The target was a DUF4145 domain-containing protein from Pseudonocardia.

Target sequence: MTYSKRIETMRVIAGGHPSLSQSNKIQAIYGEFNSIKSCFRRKGAAGWLLSVLYTTRALDTCLSEIISSKHWTPKGAALGGYLKELEARAVLTAVERQLYQATVVKKRNRYMHEAGATPSNVEADRILTDMHACFVIVTSRV

Starting binder sequence: GLTVDERYAAQTRQNQGDFPFFLRVAAIALPSIERDIAAIRAMPEGDPKRAGKIANVRQRIANIERAYAGNKRDMIDNVRQYPRDKRRERRRQ

Backbone model:
Amino acid sequence: MTYSKRIETMRVIAGGHPSLSQSNKIQAIYGEFNSIKSCFRRKGAAGWLLSVLYTTRALDTCLSEIISSKHWTPKGAALGGYLKELEARAVLTAVERQLYQATVVKKRNRYMHEAGATPSNVEADRILTDMHACFVIVTSRV
Amino acid sequence: GLTVDERYAAQTRQNQGDFPFFLRVAAIALPSIERDIAAIRAMPEGDPKRAGKIANVRQRIANIERAYAGNKRDMIDNVRQYPRDKRRERRRQ
Repeated sequence: MTYSKRIETMRVIAGGHPSLSQSNKIQAIYGEFNSIKSCFRRKGAAGWLLSVLYTTRALDTCLSEIISSKHWTPKGAALGGYLKELEARAVLTAVERQLYQATVVKKRNRYMHEAGATPSNVEADRILTDMHACFVIVTSRV
Repeated sequence: GLTVDERYAAQTRQNQGDFPFFLRVAAIALPSIERDIAAIRAMPEGDPKRAGKIANVRQRIANIERAYAGNKRDMIDNVRQYPRDKRRERRRQ
């Protein structure tokens, strides 16, 4: 699946999911999806880094809105805390939470903290692929 | 790496998986759109929230249209690119 198809299917899912489509942040969520797509079209080292940041921020916002709509209290204020809350609610299994912690959260944290580190296009695409899988799984179960 | 034929077959299989996935996603989204259209039709025309609900539904329909267009484009691009790639491969041999 291309990055463009991943973005467009997530947009359809967000528009069809009550926790997202009725959120006052739905336009910001669509904006994040647009930013990811734009980064992949532009290409280049700065574009791949920005795509990782936008990808992880988009997931953070979506999971935050889902958790808030359910009136759940997240296990932490960031994406890792949202994944832990979704595990505690049996939306994610422990294996799934650990997978997305490793493939999305830890990779974002690397690029936040390691000066000079820049993802390749293959890494950026892989992170988007794993983010898309997480988004699809969570939205299918809540 | 992969030959031109292997790349074409792999991309064809990918597109053949992606389109049914999109159809399942769209099938989940469409009933919610239909319910919201019915709710809009039941609203008084003077209701201040009506215009916003219409705009929301239009955007959700446009989301589905864009996703369909993306799948169509990928399938067309694959078919168009294959003969170009075969001609290029033959010229290098």

All structures and outcomes here are a structural model's predictions, plausible but never checked by experiment.

## Variant 1: D36->N + N56->Q

We began with binder residues D36 and N56, which only brushed target Q22 and S21, respectively. With D36->N + N56->Q, predicted binding was reduced. Neither new amide held a steady contact. Losing a charge or lengthening a side chain may have disturbed this edge of the site, and the starting design remained the parent sequence.

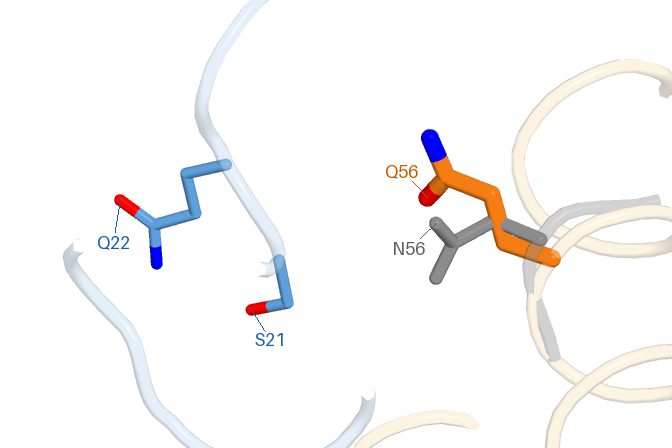
N56->Q near target S21 and Q22, with the old side chain gray, the new one orange and target residues blue. Only one of the repeated predictions is pictured each time, with dashes for its possible hydrogen bonds; the text counts only contacts that most of the models share.

## Variant 2: N71->G

On the binder's second helix, N71 rested against target K5, and N71->G removed that side chain. The variant was far less likely to bind, by the model. It could not be placed reliably on the target. Glycine offers lysine almost no surface and tends to loosen helices, and either effect could have contributed.

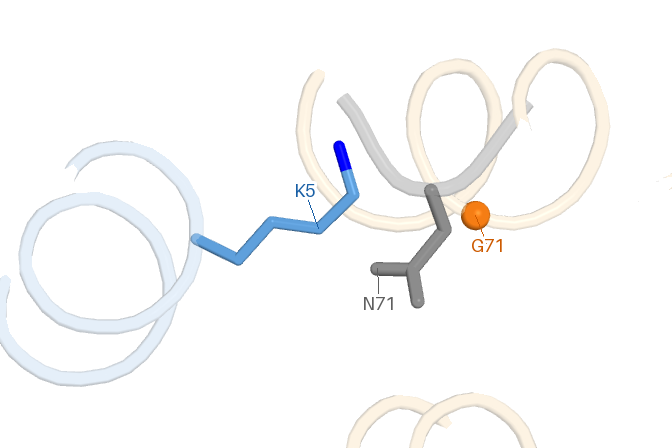
N71->G, shown with target K5.

## Variant 3: D18->E

D18, on the binder's first helix, lay against target M1 and K5 and formed a salt bridge with the lysine. D18->E kept the charge and added a methylene. This variant was predicted to bind worse. E18 retained those contacts and added a hydrogen bond to the M1 backbone, but binder N63 lost touch with target V12. The longer acid may have nudged the helices out of position.

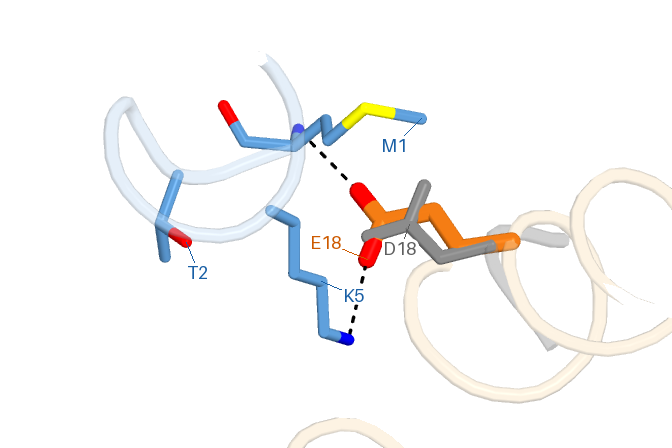
D18->E beside target M1, T2 and K5.

## Variant 4: V25->L + R66->Q

Binder V25 sat against target V12 and I13, while binder R66 formed a salt bridge with target E8, close to the like charge of target R11. Predicted binding fell with V25->L + R66->Q. L25 touched target T9 and I13, and Q66 hydrogen-bonded to R11. Easing the repulsion apparently did not offset the losses, which included binder F21's contact with target H132 and binder Q59's bond to target Q27.

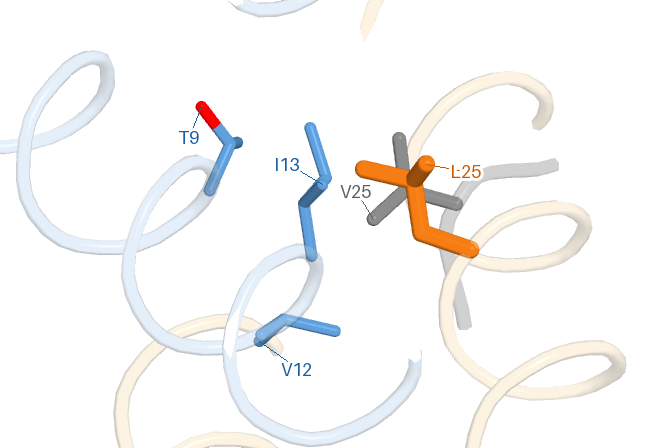
V25->L among target T9, V12 and I13.

## Variant 5: D36->I

D36->I placed a branched hydrocarbon where the binder's aspartate had grazed target Q22. Predicted binding was greatly reduced. I36 found no steady partner. A polar residue may suit this spot, although so faint a contact hardly explains the size of the effect.

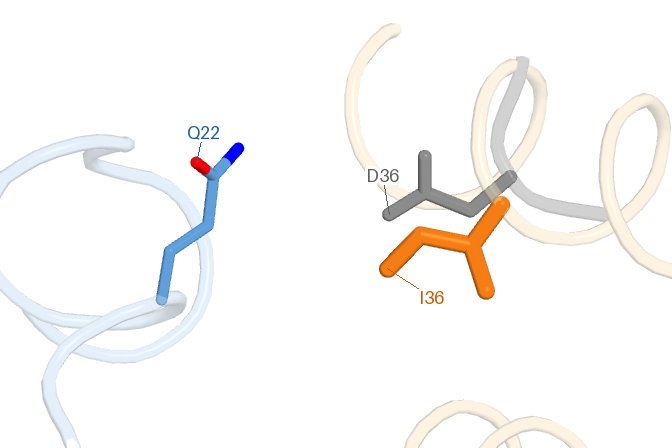
D36->I near target Q22.

## Variant 6: A26->G + R66->A

Next, A26->G + R66->A trimmed two binder residues, one skimming target V12 and the other paired with target E8. The result was predicted to bind much worse. G26 had no steady contact, A66 scarcely reached E8, and binder Q59 lost its bond to target Q27, although binder F22 gained target K5 and T9. A more flexible helix or the missing salt bridge could have been responsible.

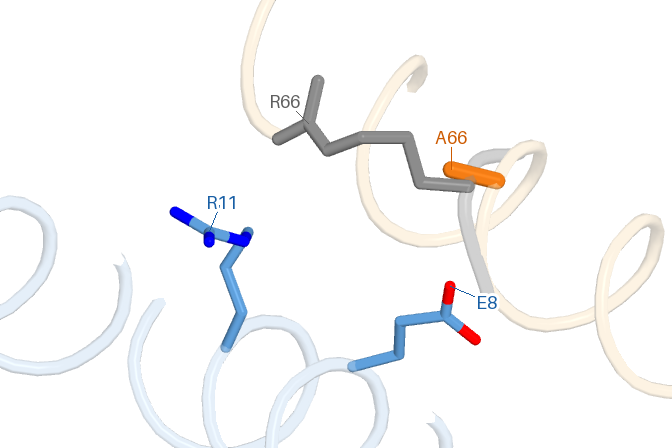
R66->A with target E8 and R11.

## Variant 7: A29->D + D36->L

Along the binder's first helix, A29 lightly touched target V12 and G16, as D36 did target Q22. By the model, A29->D + D36->L made binding less likely. D29 only skirted target V12, G15 and G16, L36 held no contact, and binder Q59 again lost its bond to target Q27. An unpaired charge beside valine and glycines may have been costly, as may the removal of D36.

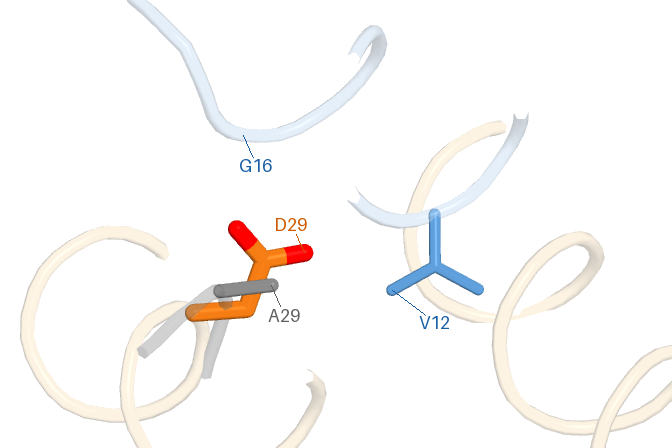
A29->D near target V12 and G16.

## Variant 8: N71->Q

N71->Q lengthened the binder amide that leaned on target K5. Predicted binding was improved, and this variant became the parent sequence. Q71 leaned on the same lysine, so the contacts alone did not explain the gain. Glutamine favors helices more than asparagine or glycine and reaches farther, which would fit both results at this position.

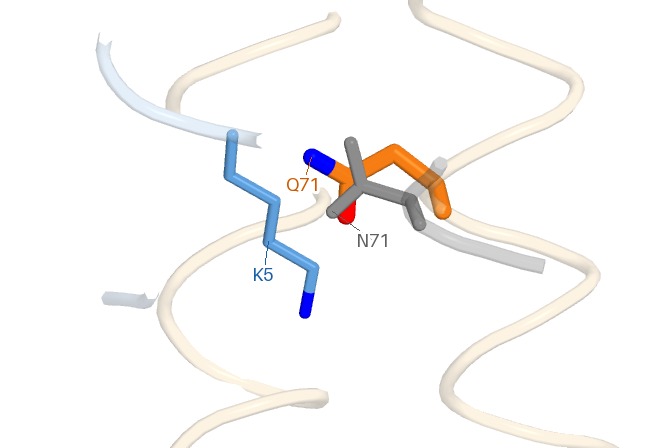
N71->Q beside target K5.

## Variant 9: Q59->E + I64->Y

Binder Q59 hydrogen-bonded to target Q27 and lay against target Y30, while binder I64 covered target V12. Q59->E + I64->Y sharply reduced predicted binding. E59 kept its partners, but Y64 hardly met V12. Binder N63 also lost V12, and target K5 lost its bond to binder N15 while gaining one to binder Q71. The bulky ring may have fitted poorly, though the added charge was not tested separately.

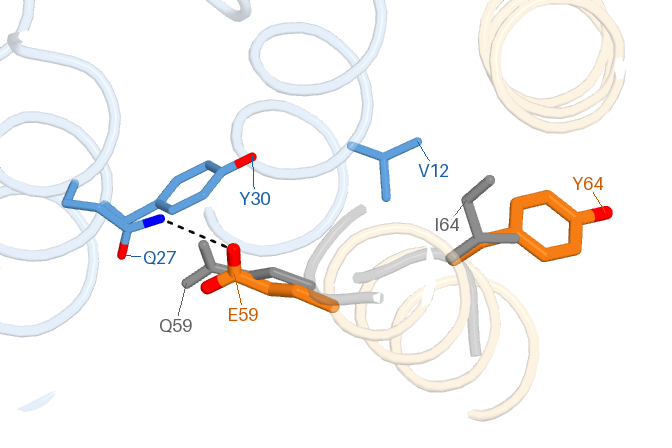
Q59->E + I64->Y with target V12, Q27 and Y30.

## Variant 10: V25->I + R90->A

V25->I + R90->A changed the binder valine touching target V12 and I13, along with an arginine that had no steady target contact. The pair was predicted to bind better, and both substitutions were carried forward. I25 kept the valine's partners and also reached target T9. Its extra carbon plausibly filled this largely nonpolar patch more fully, but A90 may have contributed too.

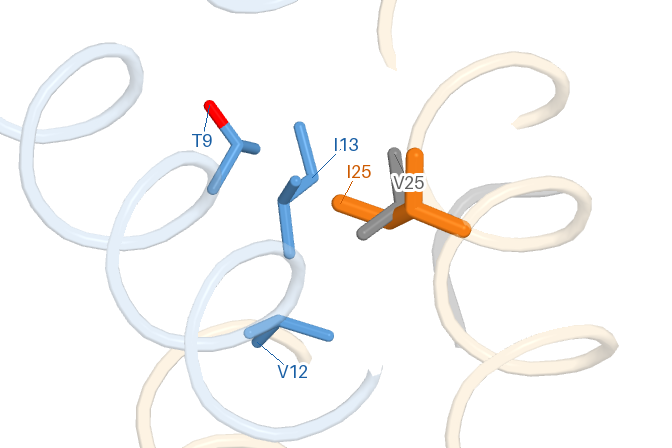
V25->I among target T9, V12 and I13.

## Variant 11: D18->E + F21->Y

The ring of binder F21 nestled among target M1, T9, H132 and V136, near binder D18 on target M1 and K5. With D18->E + F21->Y, the model made binding far less likely. Y21 lost H132 and V136, and although E18 kept the salt bridge, binder N15 lost its bond to K5. The hydroxyl may have suited the pocket poorly, but E18 had already been unfavorable alone.

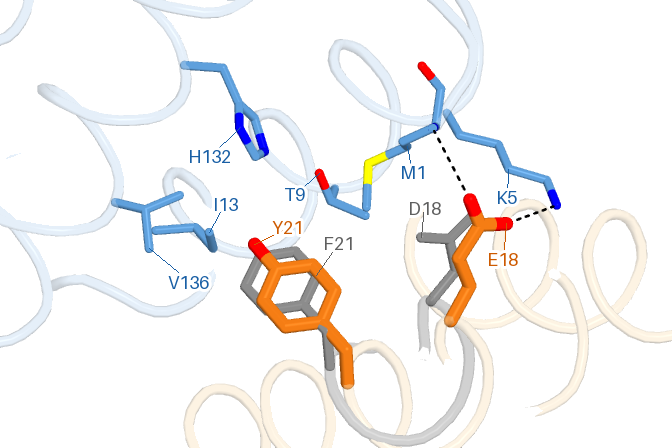
D18->E + F21->Y with target M1, K5, T9, I13, H132 and V136.

## Variant 12: S32->A + R60->D

Binder S32 touched target G16, and binder R60 lay along target G15 and S21, hydrogen-bonding to the G15 backbone. S32->A + R60->D was predicted to bind far worse. The binder adopted a different pose, with A32 out of steady contact and D60 salt-bridged to target R42. Aspartate cannot donate a hydrogen bond to a backbone carbonyl, and its charge may have disfavored the original site, though the serine's loss could also have mattered.

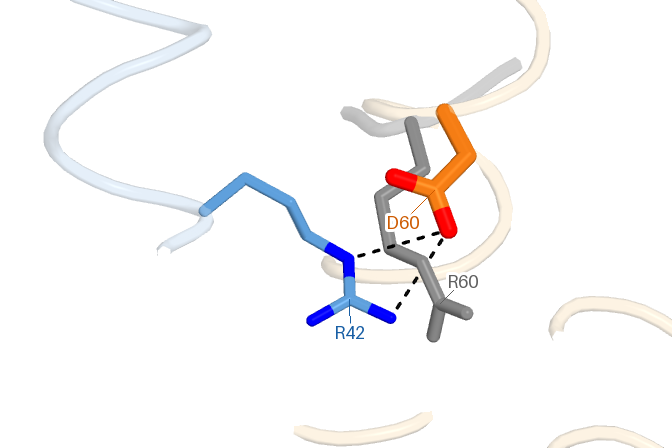
R60->D with target R42, the old binder laid onto the new pose.

## Variant 13: F21->M + R66->Y

F21->M + R66->Y replaced the binder ring lodged among target M1, T9, H132 and V136, and the arginine paired with target E8. Predicted binding dropped steeply. M21 retained only M1, and Y66 merely brushed E8. Binder N63 gained a bond to target R11, while binder N56 lost one to target S21. Flexible methionine probably could not replace the ring's broad surface, but the salt bridge disappeared at the same time.

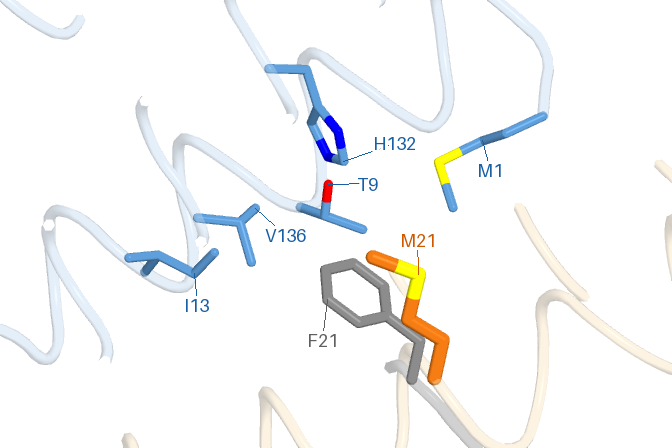
F21->M among target M1, T9, I13, H132 and V136.

## Variant 14: Q14->N + A67->V

Binder Q14 just reached target M1, and binder A67 sat against target E8. The model rated Q14->N + A67->V much less likely to bind. N14 had no steady contact, while V67 added target T9. Binder D18 and Q71 no longer nestled against target K5, though Q71 gained a hydrogen bond to it and binder F22 moved in. Valine, bulkier and less suited to helices, may have forced this rearrangement; the shortened amide could share the blame.

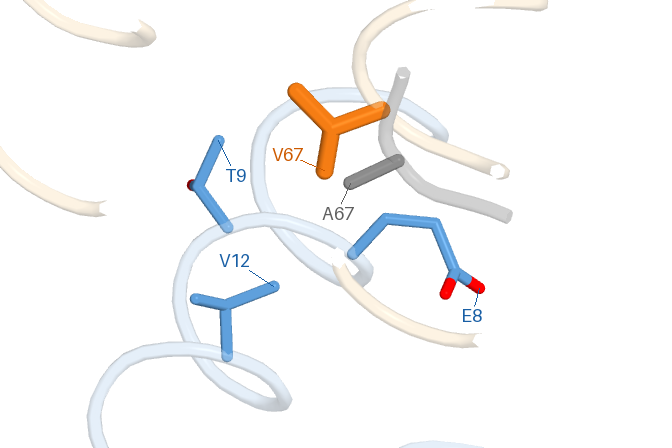
A67->V beside target E8, T9 and V12.

## Variant 15: P20->L + P31->A

P20->L + P31->A replaced two prolines in the binder's first helix, neither in steady contact with the target. This variant was more likely to bind, by the model, and became the parent sequence. L20 and A31 made no steady contacts either. Proline lacks the backbone hydrogen that a regular helix needs, so removing one or both may have steadied the helix carrying binder D18, F21 and I25.

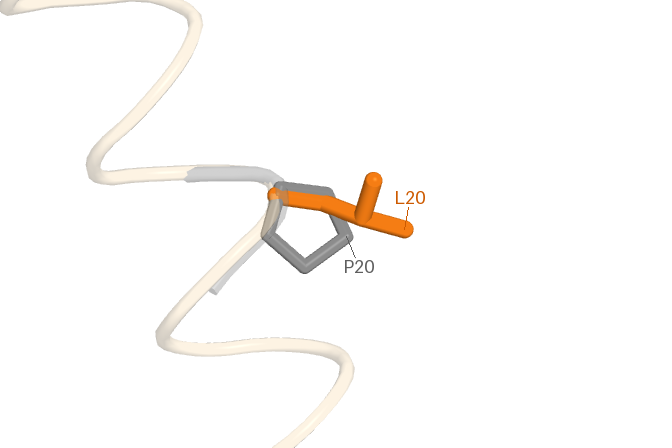
P20->L, with no target residue close enough to be drawn.

## Variant 16: I25->A

I25->A cut back the binder side chain spanning target T9, V12 and I13. Predicted binding was essentially unchanged, and the parent sequence kept isoleucine. A25 touched only I13, and binder R66 lost its salt bridge to target E8. The contacts did not explain this tolerance, which cautions against crediting the earlier gain to I25 alone.

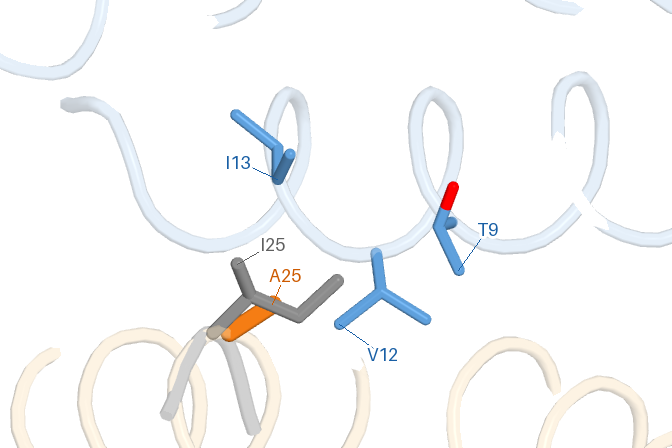
I25->A among target T9, V12 and I13.

## Variant 17: D18->F + A29->L

D18->F + A29->L put large hydrophobic groups where the binder's acid met target M1 and K5, and where its alanine grazed target V12 and G16. A large reduction in predicted binding followed. The model found no reliable arrangement for the complex, so new contacts could not be read. Loss of the salt bridge to K5 and crowding at either position were both plausible causes.

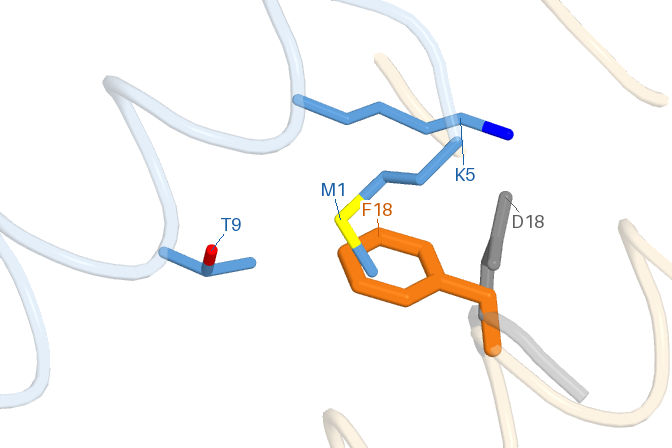
D18->F with target M1, K5 and T9, the variant laid onto the parent sequence's pose.

## Variant 18: A29->N + R66->F

Binder A29, faintly touching target V12 and G16, was next changed along with binder R66, the partner of target E8. A29->N + R66->F was predicted to bind worse. N29 settled against both neighbors and hydrogen-bonded to the V12 backbone, but F66 scarcely reached E8. Binder S32, D36 and N56 lost interactions with target G16, Q22 and S21, respectively. The local gains were apparently outweighed by the losses.

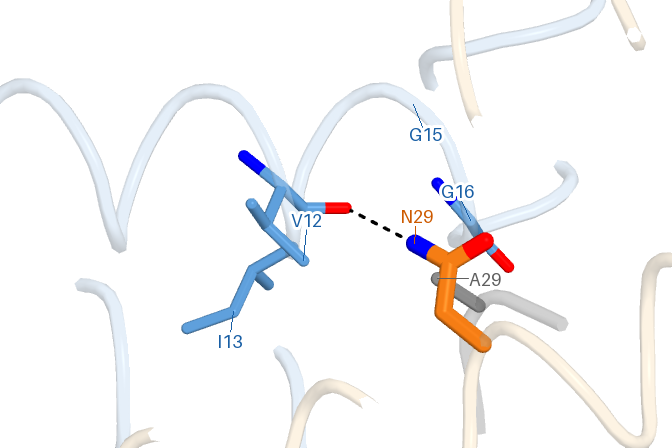
A29->N near target V12, I13, G15 and G16.

## Variant 19: R60->A

R60->A removed the binder arginine that lay along target G15 and S21 and bonded to the G15 backbone. Predicted binding stayed about the same, and the parent sequence was retained. A60 still touched G15. Binder S32 and N63 gained hydrogen bonds to the backbones of target G16 and R11, respectively, perhaps compensating both for the arginine and for binder Q59's lost bond to target Q27.

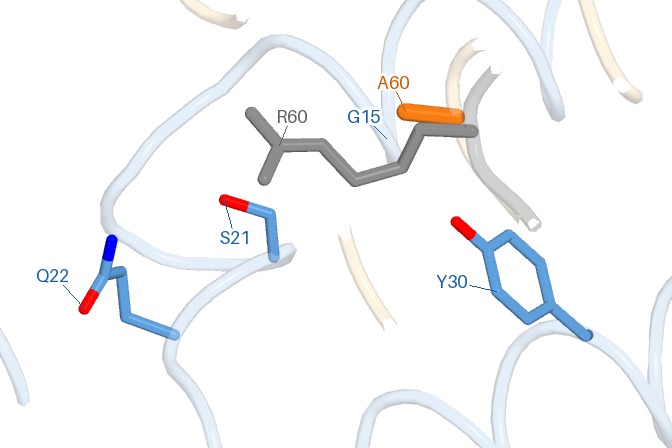
R60->A with target G15, S21, Q22 and Y30.

## The resulting design

The best design carried P20->L + V25->I + P31->A + N71->Q + R90->A and was predicted to bind far better than the start, with a confidently modelled interface.

Final binder sequence: GLTVDERYAAQTRQNQGDFLFFLRIAAIALASIERDIAAIRAMPEGDPKRAGKIANVRQRIANIERAYAGQKRDMIDNVRQYPRDKRREARRQ

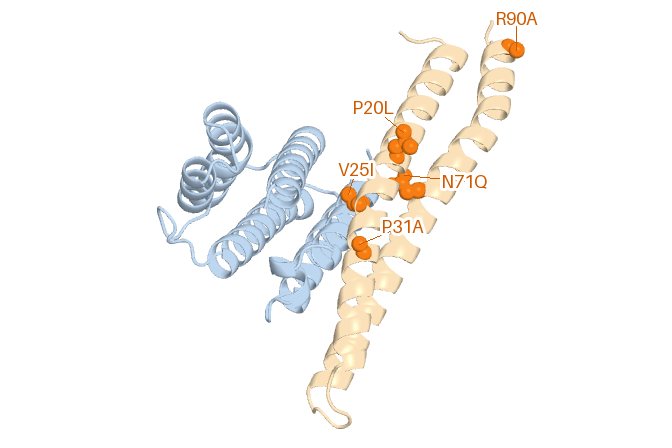
The final complex, with the target pale blue, the binder pale orange and side chains that differ from the start as orange spheres.

So what did this target want from a binder? The predictions favored polar and acidic binder residues around target K5: N15, D18, Q71 and D74. Length mattered, with aspartate preferred to glutamate at 18 and glutamine to asparagine at 71. Alongside them, the favored designs kept nonpolar side chains, with binder F21 among target M1, T9, H132 and V136, binder I64 on target V12, and a small binder A67 against target E8. Those three were changed only in paired substitutions, so their individual importance remained uncertain. Binder position 25 accepted isoleucine or alanine.

Farther along, the predictions favored a small binder A29 and polar binder residues D36, N56, Q59 and N63, facing target Q22, S21, Q27 and Y30, respectively. Every variant replacing binder R66 fared worse, though each carried another substitution and the salt bridge to target E8 was once lost without cost. Binder R60 could give way to alanine.

The predictions argued against glycine at binder position 71 and hydrophobic residues at 36 and, less directly, against an acid at 60 or extra bulk at 18, 29, 64 and 67. They also favored removing the two prolines from the binder's first helix, even though neither position held a steady contact with the target.